The starting design was an antibody Fv that sat across the helices, strands and connecting loops of a flavodoxin-like fold domain-containing protein from Pseudomonadota.

Target sequence: MTKTLVIVAHPDLENSRINAAWIDALSGLPGVTVHDLYEKYPSRVFDVEFEQGLVDEHDRIVLQFPFQWYSCPPLLKQWLDEVFTSGWAYGPNGHALEGRTLAIAVSTWSREADYQRDSRYGRSIEDLTSPFEVTALRVGMRYQPGFFLHSSGDYSDSELSENARQYQQFILEPY

Starting Fv: VH: QVQLQESGPGLVKPSETLSLTCTVSGFSIDIYHWHWVRQAPGKGLEWLGVIYFNGITYYNTPFTSRLTISVDTSKNQFSLKLSSVTAADTAVYYCARNASRSKNHWGQGTLVTVSS VL: EIVLTQSPDFQSVTPKEKVTITCRASQSVSINLHWYQQKPDQSPKLLIKHASTLASGIPSRFSGSGSGTDFTLTINSLEAEDAATYYCQQTFDWPLTFGQGTKLEIK

Predicted starting complex, target first:
Amino acid sequence: MTKTLVIVAHPDLENSRINAAWIDALSGLPGVTVHDLYEKYPSRVFDVEFEQGLVDEHDRIVLQFPFQWYSCPPLLKQWLDEVFTSGWAYGPNGHALEGRTLAIAVSTWSREADYQRDSRYGRSIEDLTSPFEVTALRVGMRYQPGFFLHSSGDYSDSELSENARQYQQFILEPY
Amino acid sequence: QVQLQESGPGLVKPSETLSLTCTVSGFSIDIYHWHWVRQAPGKGLEWLGVIYFNGITYYNTPFTSRLTISVDTSKNQFSLKLSSVTAADTAVYYCARNASRSKNHWGQGTLVTVSS
Amino acid sequence: EIVLTQSPDFQSVTPKEKVTITCRASQSVSINLHWYQQKPDQSPKLLIKHASTLASGIPSRFSGSGSGTDFTLTINSLEAEDAATYYCQQTFDWPLTFGQGTKLEIK
Repeated sequence: MTKTLVIVAHPDLENSRINAAWIDALSGLPGVTVHDLYEKYPSRVFDVEFEQGLVDEHDRIVLQFPFQWYSCPPLLKQWLDEVFTSGWAYGPNGHALEGRTLAIAVSTWSREADYQRDSRYGRSIEDLTSPFEVTALRVGMRYQPGFFLHSSGDYSDSELSENARQYQQFILEPY
Repeated sequence: QVQLQESGPGLVKPSETLSLTCTVSGFSIDIYHWHWVRQAPGKGLEWLGVIYFNGITYYNTPFTSRLTISVDTSKNQFSLKLSSVTAADTAVYYCARNASRSKNHWGQGTLVTVSS
Repeated sequence: EIVLTQSPDFQSVTPKEKVTITCRASQSVSINLHWYQQKPDQSPKLLIKHASTLASGIPSRFSGSGSGTDFTLTINSLEAEDAATYYCQQTFDWPLTFGQGTKLEIK
């Protein structure tokens, strides 16, 4: 069984129907660990050894977050900066992540059509999230195609339910 | 408000099939996974199995030959069938949902007695 | 399968005391360890999810700690209403398993 760690980084999860629905869809799944950074670290001071140990126990890491200014929320960036250390993630003897899989699960306010090279942003969502792909490359991880829900403020309950089912499938299927 | 409610016969004869239904209100059954757990009188909790939203089931090892869990999405219900029951199957049966943010994800339980 | 062993099986406790219950897993369950409270004739109630996160509506006197194989539930000033049986549960690997339970009674 593939062990999947889902790192959740949402600064206001109570008011995010999509990210909350995604967490609910994963709750209690065998082999899936949900780790909520904002909930665990209200002081925003990481226990790096604990976080590295948590990552070590999983084959696949999924970063779940709302798109904020075409990037991730600040605590997720801090997690990457502080947990992916030289001598562990990269550099001399830094092999801890080699062969593991990285993926992202991202909600956006803007429509899918807005993320085209000939459209509003002049960039695809893959272009805008390429720093995560490069991060995976740098640390020796395989990069899985991301899971995206666009137009996050404009969906019915049935559309949310169907998206949550697709998210479970995305998490349960190994890459 | 989320509610799960077990229903079914409270008395089942040995060698027959125990059949229970869990009716879910306040949620669509399509977006979670649903468990059956039992508790023999005076004993601890025993996980029986789960059905996922896509119909996939996992059963605890002792029950793989006797247990069937199914879902009826049109009625927002999932069910348990346990064949070839004995007195050892006498227990309170709970249906449950997993939820990361809610404490209300268990039914109230229903006692099923296996007796002739 | 992952066996969860709780300690103690039973404890008679005095109000306002600090109470500690342990759960040991036969192999690592990471942080996928949850605590439930069950009062007589009631269904179990989730107290702690993912080793240390307090469930919604649970009093702050309850706390959880640990990862891997060794976990602790703490009640930091026992109240009479906390007399119950407590179970740990793991969801890290198949099949899902519960500990055997810890019964707390008031002296």

All structures and binding changes here come from a computational assessment of each variant's interface, not from measurement. Residues are numbered sequentially along each chain, not by an antibody scheme.

The target's loop from Ser27 to Gly31 lay between the two chains. On one side, heavy-chain His33 and Tyr52 rested against target Leu29, while heavy-chain Asp30, Ile31 and Phe53 met the target helix carrying Ser161, Arg165 and Gln168. On the other, light-chain Trp94 and Leu96 covered target Pro30, and light-chain Phe92 leaned on target Lys3 and His58. Light-chain Ile31 and Asn32 converged on Thr33, in a strand of the target.

The first round made the light-chain mutation F92W in CDR-L3, which was predicted to strengthen binding greatly. Tryptophan kept the phenylalanine's packing against target Lys3 and His58 and its main-chain hydrogen bond with target Gly31, and its backbone gained a hydrogen bond to that lysine. The larger indole probably covered the patch more fully and settled the loop against it. This variant became the baseline.

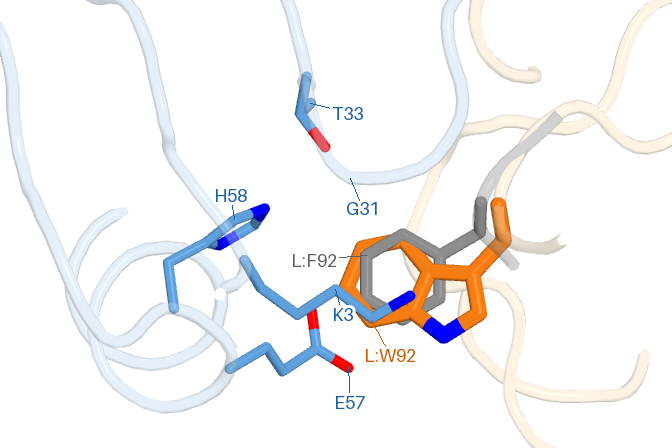
Light-chain F92W beside target Lys3, Gly31 and His58, with the old side chain in gray, the new one in orange and target residues in blue. Throughout, dashed lines are the polar contacts of just the one model drawn; the description keeps to bonds found in a majority of the models.

Light-chain T91Y/W92N/D93T came next and ranked far lower than the baseline. Tyr91 still lay against target Gly28, but Asn92 only grazed target Pro30 and Gly31, and Thr93 lacked the aspartate's salt bridge to target Lys3. A new salt bridge between heavy-chain Asp30 and target Arg165 did not compensate. Letting go of the target's Lys3 and His58 was the likely cost, although the three mutations could not be judged separately.

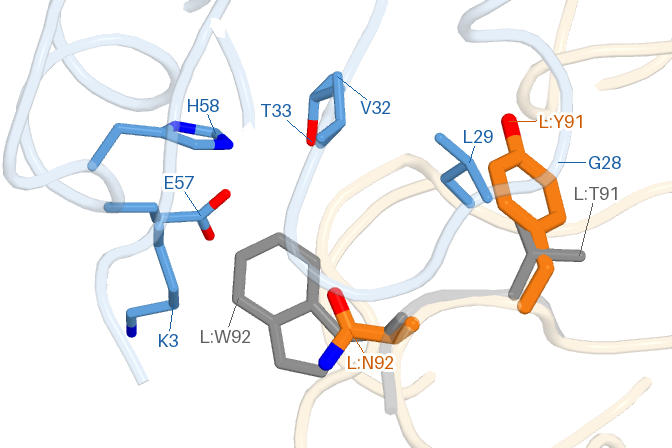
Light-chain W92N and T91Y, with target Lys3, Gly28 and His58 among the residues drawn.

In the third round, light-chain N32Y in CDR-L1 was computed to be strongly unfavorable. The asparagine had fitted against target Thr33 and hydrogen-bonded to it, whereas the tyrosine variant could not be placed reliably on the target. A phenol ring may simply have been too large for so close an approach to the strand.

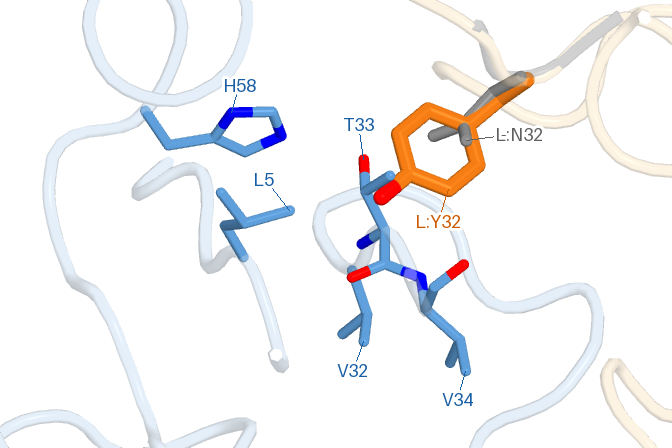
Light-chain N32Y, laid onto the earlier design's pose, near target Val32, Thr33 and Val34.

With light-chain W92Y, the design underperformed the baseline in silico by a wide margin. Tryptophan's contacts with target Lys3, Gly31 and His58 gave way to an uncertain binding mode, so the tyrosine's own contacts could not be read. Since phenylalanine had also ranked well below tryptophan, the site appeared to prefer the indole's size and shape to a single aromatic ring.

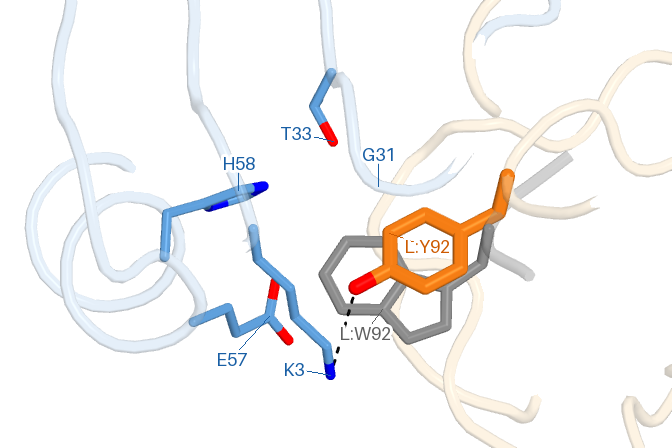
Light-chain W92Y with target Lys3, Gly31 and His58.

The fifth round combined heavy-chain Y32R with light-chain N32Q/D93E and was predicted to weaken binding sharply. The original residues had each held a polar partner on the target: heavy-chain Tyr32 with Asp24, light-chain Asn32 with Thr33, and light-chain Asp93 with Lys3. The replacements could in principle pair with the same groups, yet no dependable pose emerged. Their different reach and greater flexibility may have mattered, but no single mutation could be blamed.

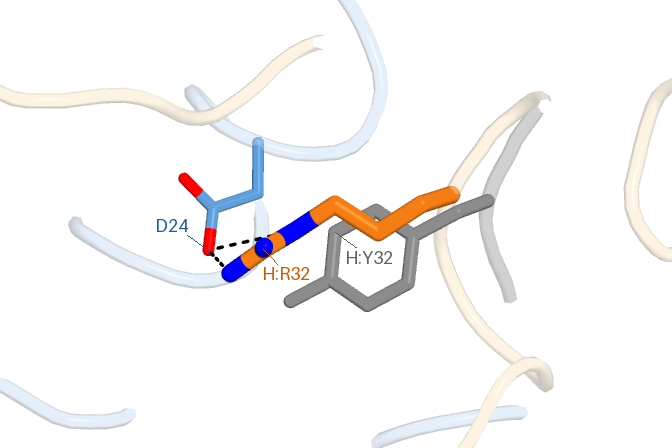
Heavy-chain Y32R next to target Asp24.

Heavy-chain N98L, in CDR-H3, ranked much lower than the baseline. The asparagine had hydrogen-bonded to the backbone of target Asp24 and Ser27, while leucine merely brushed that serine. The two side chains are similar in size, which suggested that the exposed main chain at the end of this helix needed a polar partner.

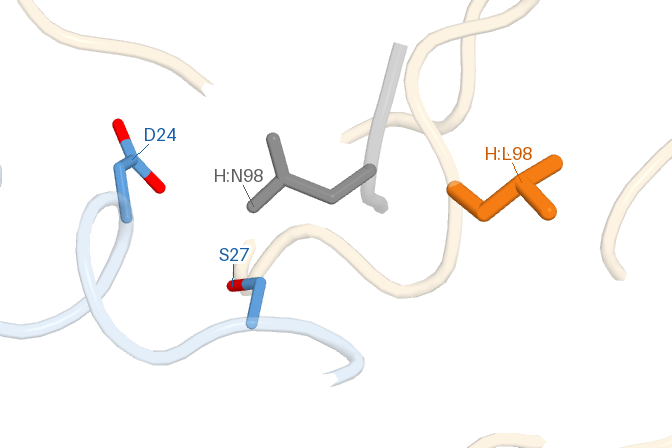
Heavy-chain N98L alongside target Asp24 and Ser27.

In the same loop, heavy-chain S100K was computed to be highly unfavorable. Serine had only skimmed target Asp24 and Ser27; lysine reached target Ile23 and made a backbone hydrogen bond to Ser27. Around it, however, heavy-chain Arg101 lost its packing on Ile23, light-chain Lys49 lost its salt bridge to target Glu39, and light-chain Thr91 traded packing on target Gly28 for a main-chain bond with Gly31. The long, charged side chain seemed to gain its contacts at the expense of others.

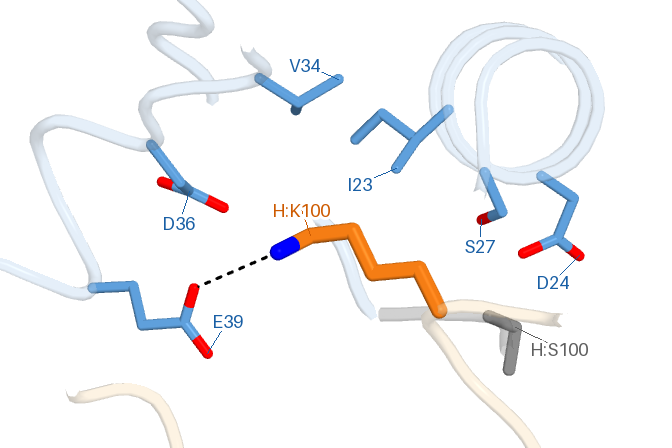
Heavy-chain S100K among target Ile23, Asp24, Ser27 and Glu39.

The eighth round, heavy-chain S100Q, underperformed in silico, though less severely. Glutamine packed against target Ile23 and Ser27 and formed the same backbone hydrogen bond, and light-chain Thr91 again came away from target Gly28. Both longer residues may have shifted how the target's loop sat between the chains. The baseline still carried only F92W.

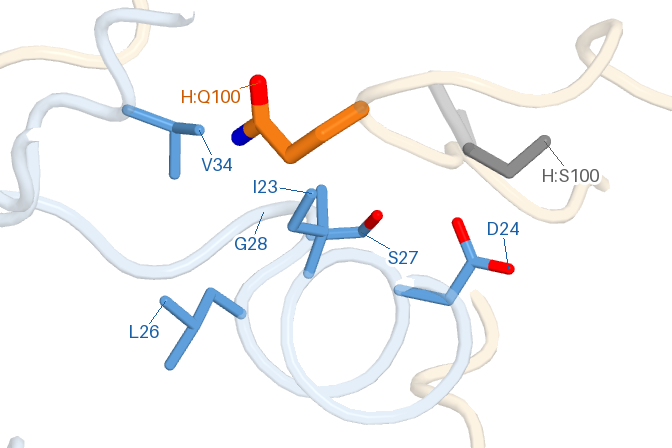
Heavy-chain S100Q with target Ile23, Ser27 and Gly28.

Light-chain N32D followed and outperformed the baseline in silico. Aspartate packed against target Thr33 and hydrogen-bonded to it just as asparagine had, so the contacts alone did not explain the gain. Unlike tyrosine or glutamine, it preserved the original shape, and its carboxylate may have been a better hydrogen-bond acceptor. N32D joined F92W in the baseline.

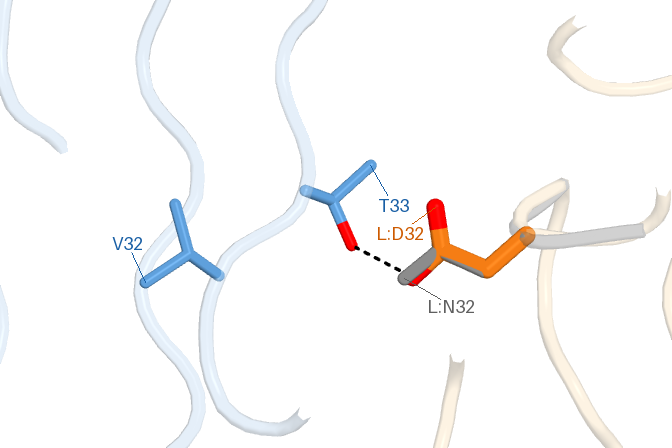
Light-chain N32D beside target Val32 and Thr33.

At the neighboring position, light-chain I31P was predicted to weaken binding substantially. Isoleucine had spanned target Thr33, Phe50 and Leu54, a largely hydrophobic patch between strand and helix. Proline no longer reached Phe50, and across the interface heavy-chain Arg101 lost its salt bridge to target Asp24. Poorer coverage of the patch, perhaps with a constrained CDR-L1 backbone, was a plausible cause.

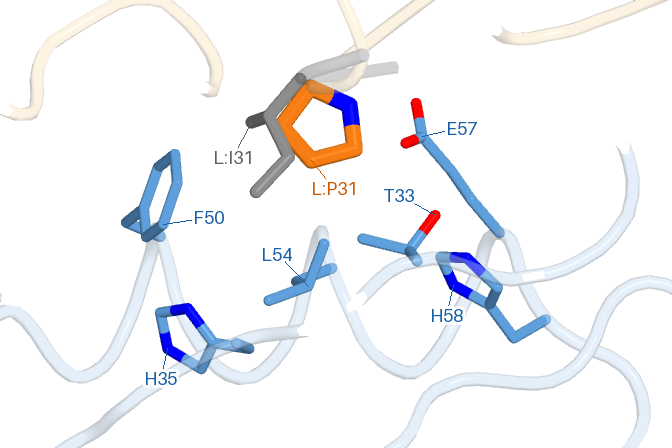
Light-chain I31P facing target Thr33, Phe50 and Leu54.

The eleventh round introduced heavy-chain I31D in CDR-H1, and the variant ranked far lower. Isoleucine had lain along target Ser161 and Ala164, but aspartate touched only the serine. The salt bridge from heavy-chain Arg101 to target Asp24 disappeared here too. A carboxylate, which is costly to strip of water, was probably a poor match for the alanine's methyl group.

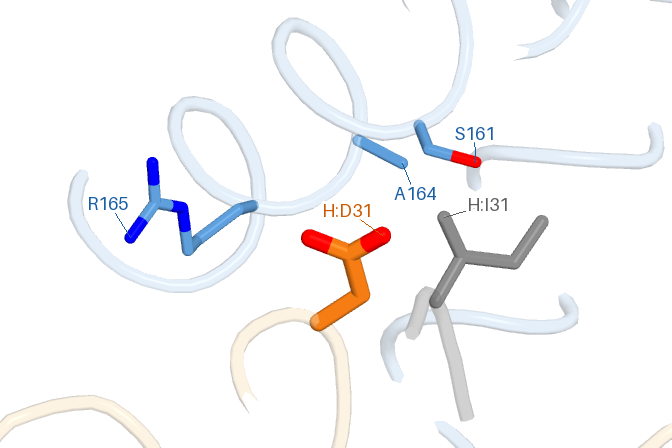
Heavy-chain I31D near target Ser161, Ala164 and Arg165.

Heavy-chain H33N/Y52L/F53L, spanning CDR-H1 and CDR-H2, was computed to be favorable. Asn33 preserved the histidine's packing on target Leu29 and its hydrogen bonds to target Gln168 and the Ala25 backbone. Where Tyr52 had made only glancing contact with target Leu29 and Leu172, Leu52 settled against Leu29 and Gln168. Leu53 kept the phenylalanine's contacts with target Arg165 and Gln168, adding Ala164 and a backbone hydrogen bond to Gln168.

Heavy-chain Asn54 also came against target Arg165, and heavy-chain Arg101 switched its salt bridge from target Asp24 to Asp36. The smaller side chains may have let the loops approach the helix more closely, although the credit belonged to the set as a whole. All three entered the baseline.

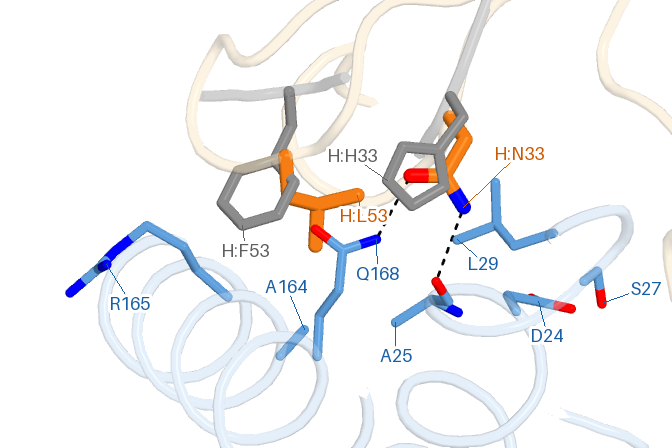
Heavy-chain H33N and F53L with target Ala25, Leu29, Ala164, Arg165 and Gln168.

Heavy-chain D30H left predicted binding essentially unchanged. Aspartate had hydrogen-bonded to target Ser161, whereas histidine hardly reached it, suggesting that this bond contributed little. The mutation was not kept.

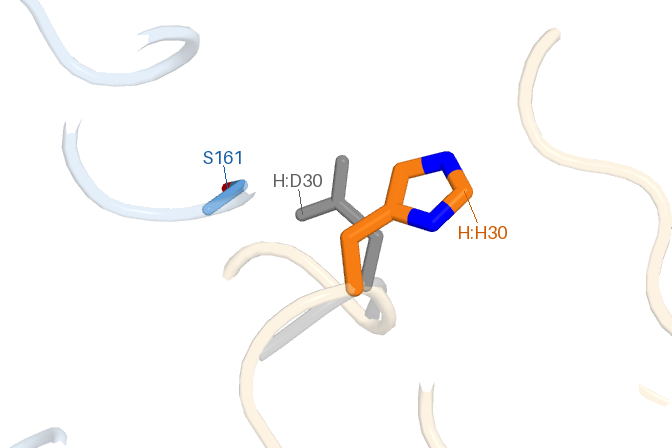
Heavy-chain D30H next to target Ser161.

Heavy-chain D30T ranked about level with the baseline. Threonine maintained the hydrogen bond to target Ser161 without the negative charge, so the charge also appeared dispensable. Aspartate stayed in place.

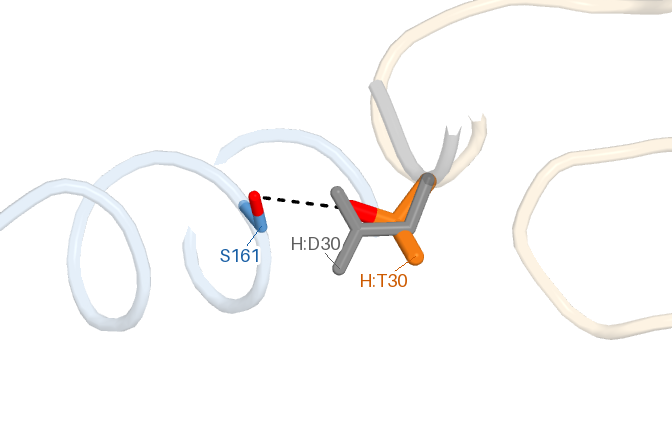
Heavy-chain D30T next to target Ser161.

The best design overall carried light-chain N32D/F92W and heavy-chain H33N/Y52L/F53L. It ranked far higher than the start, and its interface was predicted with confidence.

Final Fv: VH: QVQLQESGPGLVKPSETLSLTCTVSGFSIDIYNWHWVRQAPGKGLEWLGVILLNGITYYNTPFTSRLTISVDTSKNQFSLKLSSVTAADTAVYYCARNASRSKNHWGQGTLVTVSS VL: EIVLTQSPDFQSVTPKEKVTITCRASQSVSIDLHWYQQKPDQSPKLLIKHASTLASGIPSRFSGSGSGTDFTLTINSLEAEDAATYYCQQTWDWPLTFGQGTKLEIK

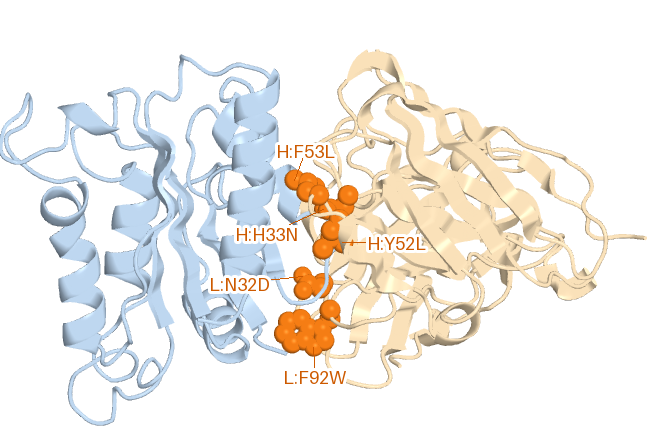
The whole final complex, with the target in pale blue, the binder in pale orange and the side chains that differ from the start as orange spheres.

Against this target, the predictions favored a light chain with tryptophan at 92 against target Lys3 and His58, a short polar residue at 32, preferably aspartate, against target Thr33, and a hydrophobic residue at 31 long enough to reach target Phe50. Light-chain Trp94 and Leu96 covered target Pro30 in both the starting and final designs, but were never varied.

In the heavy chain, they favored nonpolar Ile31 on the target helix, hydrogen-bonding Asn98, a small residue at 100, and the compact combination of Asn33, Leu52 and Leu53 around target Leu29 and Gln168, while position 30 tolerated change. The choices they weighed against were smaller residues at light-chain 92, bulk at light-chain 32, proline at light-chain 31, aspartate at heavy-chain 31, leucine at heavy-chain 98, and long side chains at heavy-chain 100, even when those added contacts of their own.